Nanobody design against a putative conserved protein of the DUF497 family

Target, a putative conserved DUF497 family protein from Pseudomonadota: MVAPTLRKLLAAFTFCMHNKLMNIDFDPAKDAANREKHGVALSEAENMEWDTLWAFPDERKHYGEERMVGFAYIGLRLYCVVYTDRADARRVISLRKANTREMKRYAEA

Starting nanobody, numbered sequentially along the chain: EVQLVESGGGLVQAGGSLRLSCVASGIISSNTQMAWYRQPPGNERDWVATINRRMTPYADSVKGRFTVSRDNAKNTLYLQMNSLEPEDTATYYCWDNLRRIWGQGTLVTVSS

Computed backbone of the complex, before any changes:
């Protein structure tokens, strides 16, 4: 019984690197709303490839706190994340699959 | 542990140019999104420009006058500022989006 050790090691290394570099939190009420609206748990952002995130400030202010709109992969699918950065964590506000136009724009960038 | 140190700020006449540097003290990935922000006296911190391997967007107020570049061999991010205006007076900060760290800032004063 020889597992695909190299592939498992690479996947584990990538997972450790992403989790080591990003501490995520979210409001449970926002998580419930996101699951209802988009079918995605905000905790899925823990698996996002944050090192290749393509993010921009949201032009609209939200109570003096800068919100960011970003795009990055979770597994094989591109996602759109809305978040705000705090001293001790990246607070995820919403998470959804990217649409076709966004996927094309990300691939072309 | 990564730290960011900005430099190159100073007093400059309107119409002049400055180049700011942001040096990282640790290893940063060439894929990591970096940004420049600025904080005018008595105001909130405003986004200026972003760089990642995909694109380099700029705020409308600086487009065409400011250029961001990156020297990965030196772990350094640059902001070339041309045609400076008094409204560009601010403390300029670099930001590492992955590690979520700010530099300490460098003051740019543009006199009329």
């Amino acid at each position: 019984m020889v597992a695909p050790t190299l592939r498992k090691l690479l996947a584990a290394f990538t997972f450790c690197m992403h989790n080591k570099l990003m501490n995520i939190d979210f409001d449970p009420a926002k998580d419930a709303a996101n699951r209802e609206k988009h079918g995605v748990a905000l905790s899925e952002a823990e698996n996002m490839e944050w090192d290749t995130l393509w993010a921009f400030p949201d032009e609209r202010k939200h109570y003096g706190e800068e919100r960011m709109v970003g795009f990055a992969y979770i597994g094989l699918r591109l996602y759109c994340v809305v978040y705000t950065d705090r001293a001790d964590a990246r607070r995820v506000i919403s998470l959804r699959k990217a649409n076709t136009r966004e996927m094309k724009r990300y691939a072309e960038a | 542990e990564v730290q960011l140190v900005e430099s190159g700020g100073g007093l400059v006449q309107a119409g002049g140019s400055l180049r700011l540097s942001c040096v990282a003290s640790g290893i940063i990935s060439s894929n990591t999104q970096m940004a420049w922000y600025r904080q005018p006296p008595g105001n909130e911190r405003d986004w200026v420009a972003t760089i990642n391997r995909r694109m380099t967007p700029y705020a409308d107020s600086v487009k065409g006058r400011f250029t961001v570049s990156r020297d990965n061999a030196k772990n350094t991010l640059y902001l070339q500022m041309n045609s400076l205006e008094p409204e560009d007076t601010a403390t300029y900060y670099c930001w590492d989006n992955l590690r979520r760290i700010w530099g300490q800032g460098t003051l740019v004063t543009v006199s009329s």

All structures and binding outcomes here were predicted by a model, and none was measured in an experiment.

Variant 1. When introduced into the starting binder, Thr50Phe/Leu98Tyr improved predicted binding, and the variant became the current lead. In CDR2, Thr50 had only grazed target Ala55, whereas phenylalanine reached target Pro57 and Met68. In CDR3, Tyr98 kept leucine's contacts with target Trp50 and Asp51 and added target Leu21. Elsewhere, binder Pro57 lost target Phe56, and binder Trp95 lost target Asp85. The aromatic rings plausibly buried more nonpolar surface, but neither edit could be credited alone.

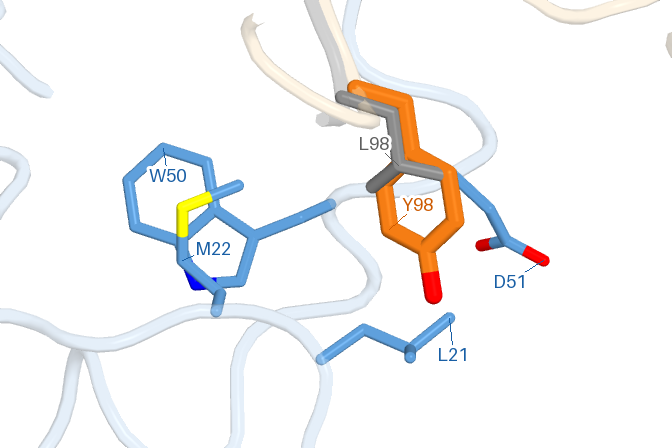
Leu98Tyr, with the old side chain in gray, the new one in orange, and target Leu21, Met22, Trp50 and Asp51 in blue. Here and below, any dashes link polar atoms that lie close in one sampled model; the text counts only contacts that most of the models share.

Variant 2. The Phe50Ile variant was expected to bind more strongly than the current lead, and replaced it. Isoleucine still rested against target Pro57 but no longer reached target Met68. Binder Trp95 regained target Asp85, while binder Tyr98 lost target Leu21. A compact hydrophobic side chain may have let the surfaces settle together better than a bulky ring did.

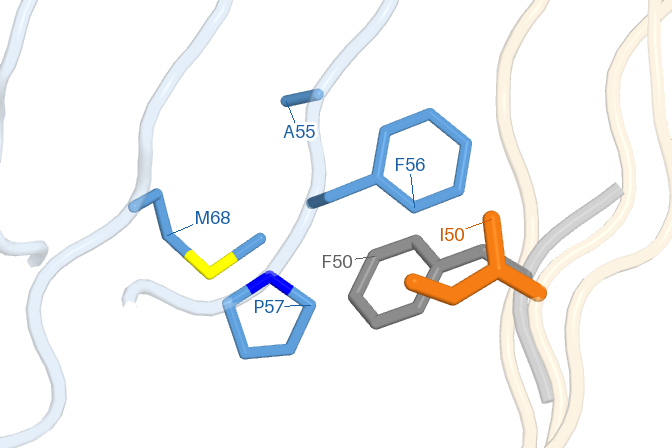
Phe50Ile beside target Ala55, Phe56, Pro57 and Met68.

Variant 3. Asn52Asp/Met55Arg/Pro57Met left the nanobody about as good a binder in the prediction, so the current lead stayed. Binder positions 52 and 55 both remained against target Trp54, and Arg55 also reached target Ala109. Met57 kept proline's contact with target Phe56 and added target Trp54. The extra contacts brought no net benefit, so the edits were either individually neutral or offset one another.

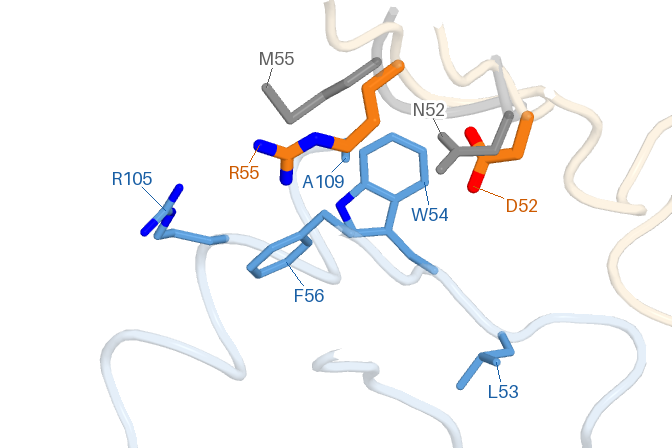
Met55Arg and Asn52Asp with target Leu53, Trp54, Phe56, Arg105 and Ala109.

Variant 4. What Asn97Tyr produced was much weaker predicted binding, and the edit was dropped. This CDR3 asparagine had hydrogen-bonded to target Tyr83. Tyrosine exchanged that bond for packing against target Met68, although its backbone still bonded to target Arg90. The site appeared to need a small side chain with well-placed polar atoms, and a new nonpolar contact was a poor substitute.

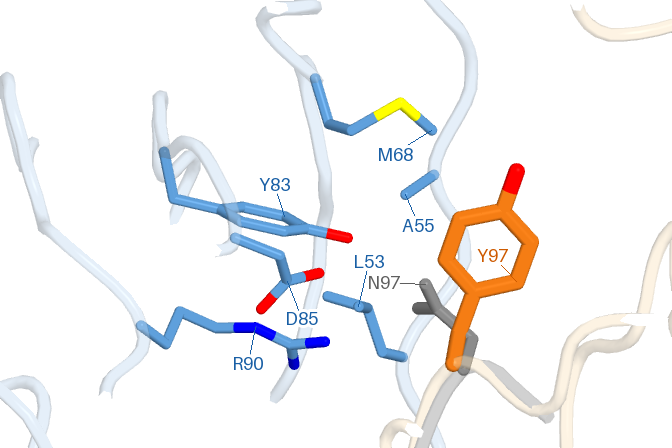
Asn97Tyr among target Met68, Tyr83, Asp85 and Arg90.

Variant 5. Ile50Thr/Arg54Leu/Met55Gly led to a large loss of predicted affinity and was set aside. Thr50 gave up target Pro57 and only brushed target Ala55. Leu54 lay against target Trp54, Tyr106 and Ala109, but could not make arginine's hydrogen bond to the backbone of that alanine. Gly55, lacking a side chain, lost methionine's contact with target Trp54. Each edit removed a CDR2 interaction, so any could have contributed.

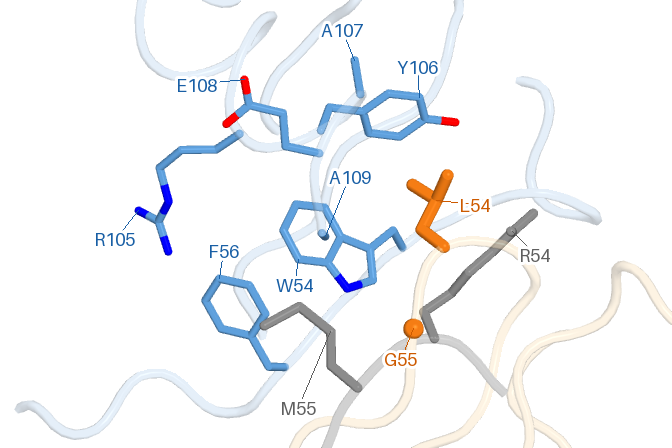
Arg54Leu and Met55Gly near target Trp54, Phe56, Tyr106 and Ala109.

Variant 6. When introduced alone, Asn52Asp greatly impaired modelled binding and was not kept. Asparagine had packed against target Trp54, whereas aspartate only skimmed target Leu53 and Trp54. Binder Arg54 picked up target Tyr106. Because asparagine and aspartate are nearly the same shape, the likely cost was placing a charge beside a nonpolar surface. In hindsight, Met55Arg/Pro57Met may have compensated for this edit in variant 3.

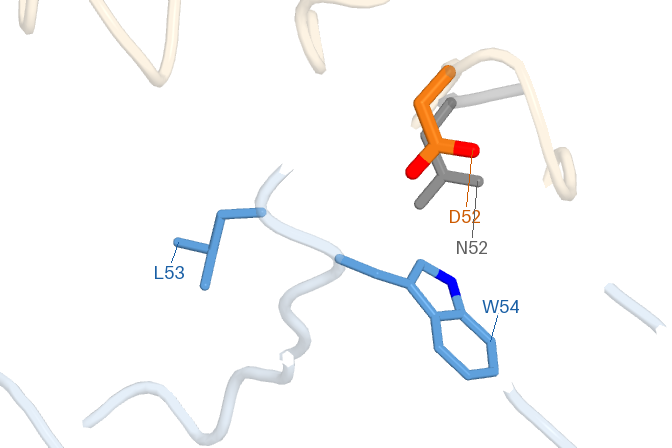
Asn52Asp next to target Leu53 and Trp54.

Variant 7. The Ile50Val/Arg54Ser/Tyr98Phe variant was predicted to bind more weakly than the current lead, which stood. Val50 still met target Pro57. Ser54 touched target Ala109 but lost the hydrogen bond to its backbone. Phe98 retained target Trp50 and Asp51 but lost target Met22, which tyrosine contacted in the current lead. Binder Arg100 gained a bond to the backbone of target Ala87. All the edits trimmed side chains, and small losses of reach may have added up.

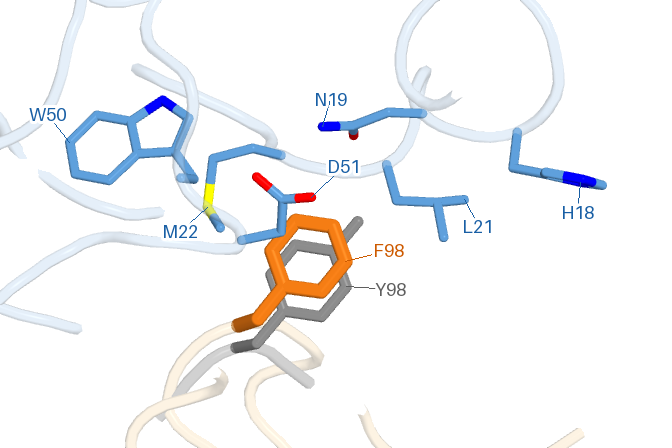
Tyr98Phe with target Leu21, Met22, Trp50 and Asp51.

Variant 8. Met55Lys/Arg100Lys left the nanobody a far weaker predicted binder and was discarded. The variant could not be placed reliably on the target, so its contacts were unknown. Previously, binder Met55 had covered target Trp54. Binder Arg100 had lain along target Met22, Asp85, Ala89 and Arg90, forming a salt bridge with that aspartate and a hydrogen bond to the backbone of target Arg86. Lysine keeps the charge but lacks arginine's broad hydrogen-bonding group, which may have mattered, though the edits were not separated.

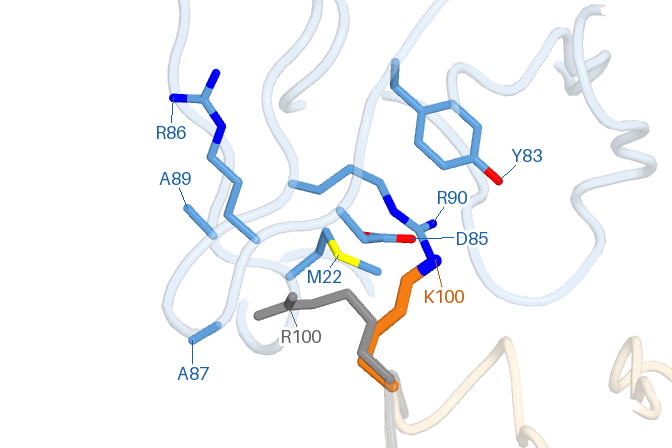
Arg100Lys, laid onto the earlier design's pose, with target Met22, Asp85, Arg86, Ala89 and Arg90.

Variant 9. What Met55Val/Asn97Tyr/Tyr98His produced was far weaker computed binding, and the current lead remained. No dependable binding arrangement emerged. The replaced residues had engaged target Trp54, Tyr83 and the patch around target Trp50, respectively. Asn97Tyr had been very damaging alone and could have sufficed here, so little could be learned about the accompanying edits.

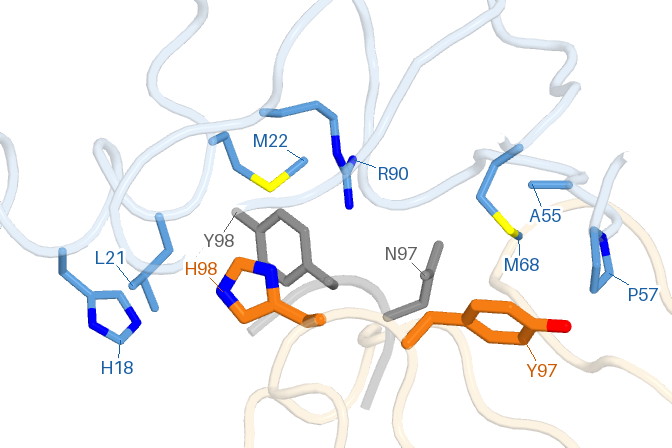
Asn97Tyr and Tyr98His with target Leu21, Met22, Met68 and Arg90.

Variant 10. Pro57Gly/Asn97Gly/Arg100Gln gave a steep fall in predicted affinity and was rejected. Its position on the target was uncertain. The edits removed the side chains that had packed against target Phe56, hydrogen-bonded to target Tyr83 and paired with the charge of target Asp85. Glycines also make loops more flexible, which may have raised the cost of ordering them.

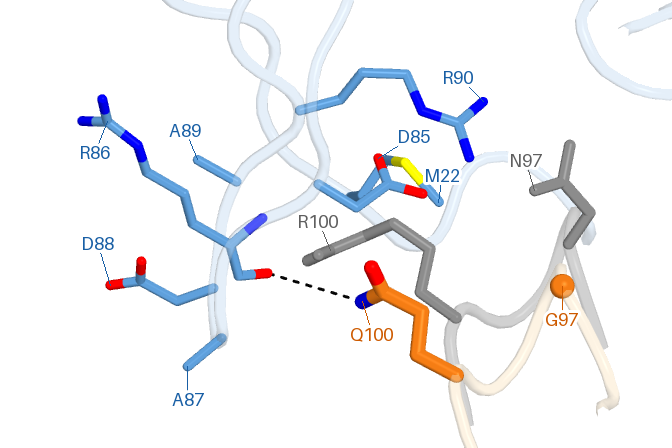
Arg100Gln and Asn97Gly near target Met22, Asp85, Arg86 and Arg90.

Variant 11. When introduced together, Arg54Gln/Tyr98Glu/Arg100Lys severely impaired predicted binding and were not carried forward. The modelled complex was too uncertain to supply new contacts. Judging from the old ones, Glu98 would have put a negative charge near target Asp51 while removing an aromatic partner for target Trp50. The arginines' bonds to the backbones of target Ala109 and Arg86 were also at risk.

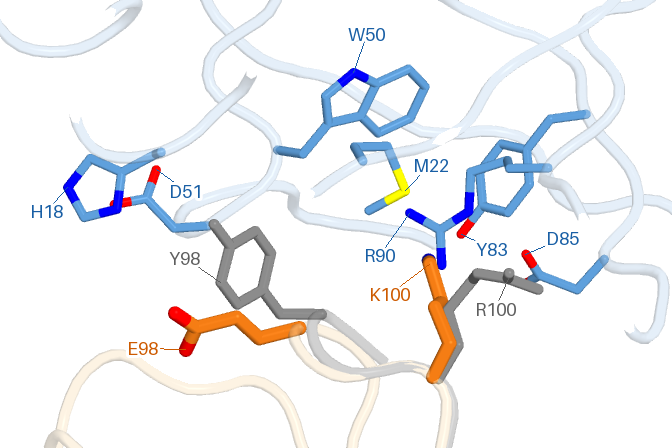
Arg100Lys and Tyr98Glu, laid onto the earlier design's pose, with target Trp50, Asp51, Asp85 and Arg90.

Variant 12. The Asn97Val variant was expected to bind far more weakly than the current lead and was dropped. It had no reliable placement on the target. Valine is close to asparagine in size, but its branched, nonpolar side chain cannot hydrogen-bond to target Tyr83. Together with variant 4, this suggested that binder position 97 depended on polar geometry as well as size.

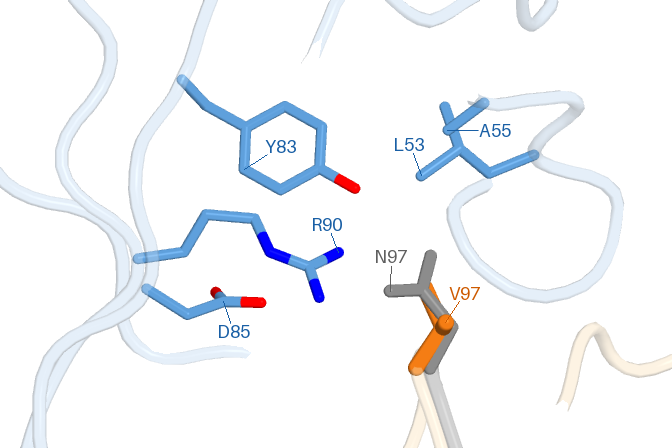
Asn97Val among target Leu53, Ala55, Tyr83 and Arg90.

Variant 13. Arg100Val left the nanobody a much weaker binder in the model, and the current lead was unchanged. Again, no trustworthy contacts could be read. Valine has neither the charge to pair with target Asp85 nor the length to reproduce arginine's packing across target Met22, Ala89 and Arg90. Either shortcoming might have explained the loss.

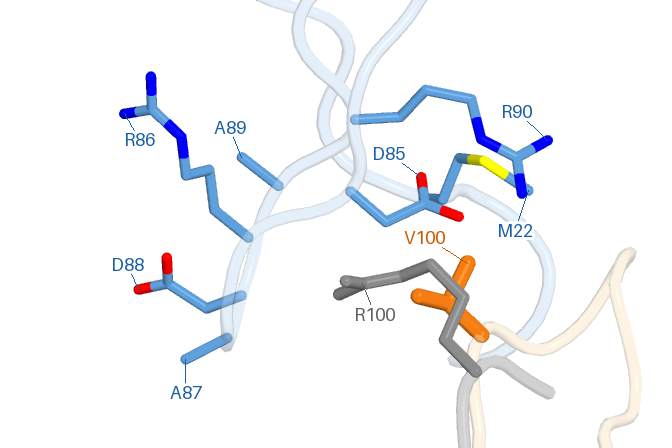
Arg100Val beside target Met22, Asp85, Ala89 and Arg90.

Variant 14. What Arg54Lys/Pro57Trp/Asn97Ser produced was weaker predicted binding, so it was not adopted. Lys54 had no lasting contact where arginine had held target Ala109, while Trp57 stayed on target Phe56. Ser97 kept its backbone bond to target Arg90 but lost target Tyr83. Binder Asn52 gained a bond to the backbone of target Leu53. Small, polar serine seemed less disruptive than tyrosine or valine, although the other edits blurred that comparison.

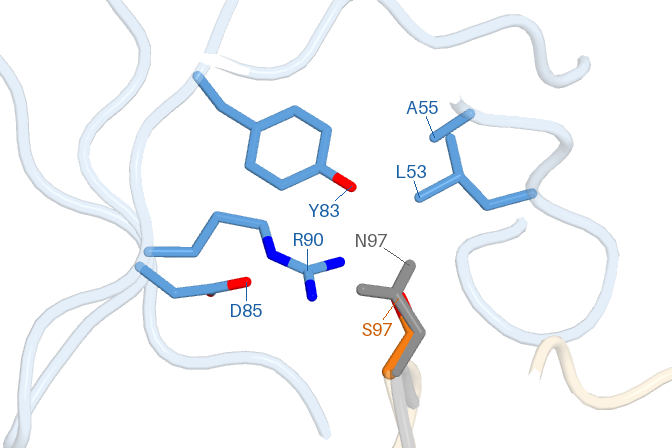
Asn97Ser with target Leu53, Ala55, Tyr83 and Arg90.

Variant 15. Arg100Met brought a loss of predicted affinity and was set aside. Methionine preserved the packing against target Met22, Asp85, Ala89 and Arg90, but lost the salt bridge and the bond to the backbone of target Arg86. Binder Trp95 also lost target Asp85, while binder Asp46 gained a salt bridge with target Lys61. The decline was milder than with valine, suggesting that arginine's length and its charged tip both contributed, despite the nearby positive charge of target Arg90.

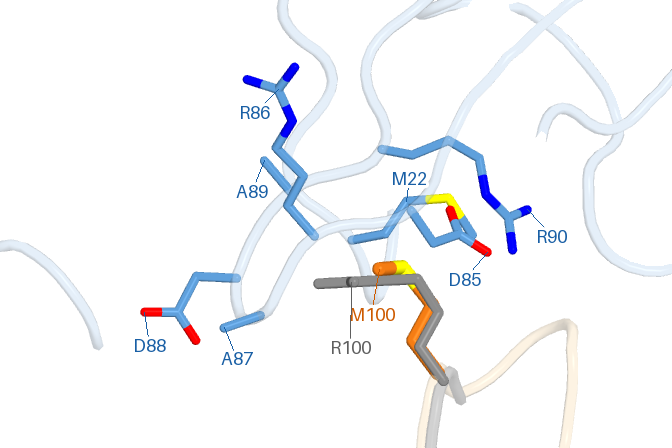
Arg100Met alongside target Met22, Asp85, Arg86, Ala89 and Arg90.

Variant 16. When introduced into the binder, Thr32Val/Met55Arg/Pro57Met improved predicted binding, and the variant became the current lead. In CDR1, Val32 only grazed target Asp51, as threonine had, but neighboring binder Asn31 now met target Thr52. Arg55 remained against target Trp54, though close to the like charge of target Arg105, and Met57 remained against target Phe56. These modest changes did not clearly explain the gain. Met55Arg/Pro57Met had also appeared in variant 3, consistent with a benefit from that pair, but no single edit was isolated.

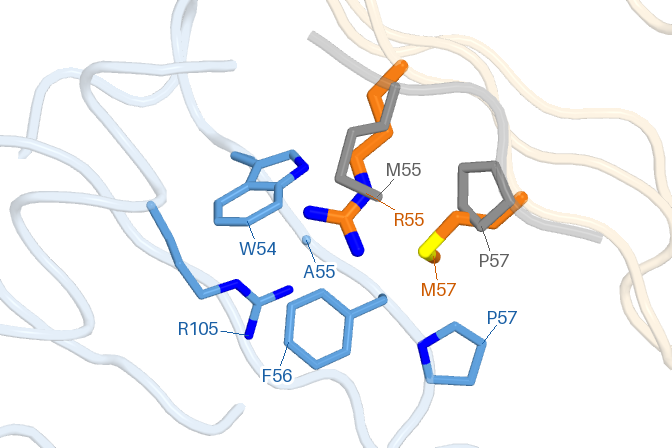
Met55Arg and Pro57Met near target Trp54, Phe56 and Arg105.

Variant 17. The Asn31Val/Ile50Gln/Tyr98Ser variant was predicted to bind far more weakly than the current lead and was discarded. Its placement was too uncertain to interpret. Binder Asn31 had touched target Thr52, and binder Ile50 had rested on target Pro57. In the current lead, Tyr98 had packed against target Trp50 and Asp51 and bonded to the backbone of target Lys20. Making position 50 polar and removing the ring at 98 were plausible causes, although their effects could not be separated.

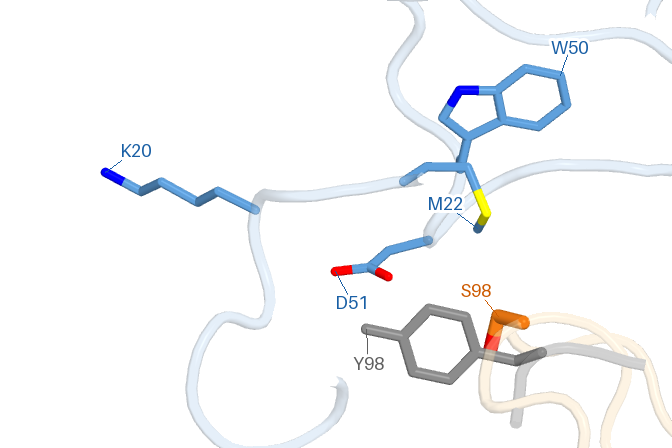
Tyr98Ser with target Lys20, Met22, Trp50 and Asp51.

The best design overall was variant 16, which was predicted to bind far better than the starting nanobody and had a confidently modelled interface. Relative to the start, it carried Thr32Val/Thr50Ile/Met55Arg/Pro57Met/Leu98Tyr.

Final sequence: EVQLVESGGGLVQAGGSLRLSCVASGIISSNVQMAWYRQPPGNERDWVAIINRRRTMYADSVKGRFTVSRDNAKNTLYLQMNSLEPEDTATYYCWDNYRRIWGQGTLVTVSS

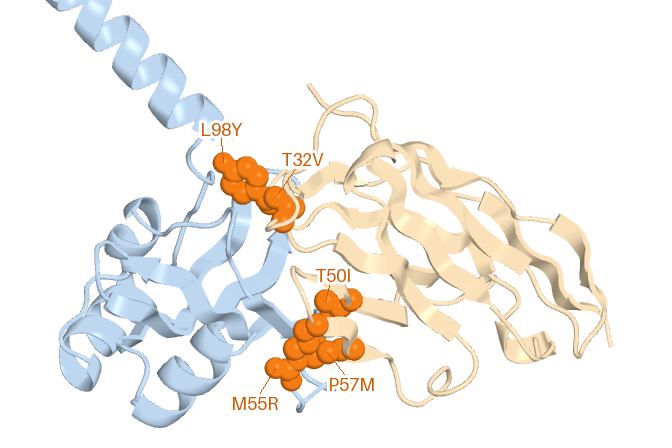
The whole final complex, with the target in pale blue, the binder in pale orange and the side chains that differ from the start as orange spheres.

The predictions most clearly favored keeping the binder's polar anchors: Asn97 bonded to target Tyr83 and Arg90, Arg100 paired with target Asp85, and uncharged Asn52 against target Trp54. Every single edit at these positions lowered predicted affinity. Binder Gln33, Tyr37, Trp47 and Trp95 also contacted the target but were never varied.

Around those anchors, the predictions favored isoleucine over phenylalanine at binder position 50, against target Pro57. With less certainty, because the evidence came from combined edits, they favored Tyr98 beside target Trp50 and Asp51, Arg54 bonded to the backbone of target Ala109, and the long side chains of Arg55 and Met57 over target Trp54 and Phe56, accompanied by binder Val32. They disfavored a negative charge at binder position 52, a bulky or nonpolar residue at 97, and a short or uncharged one at 100.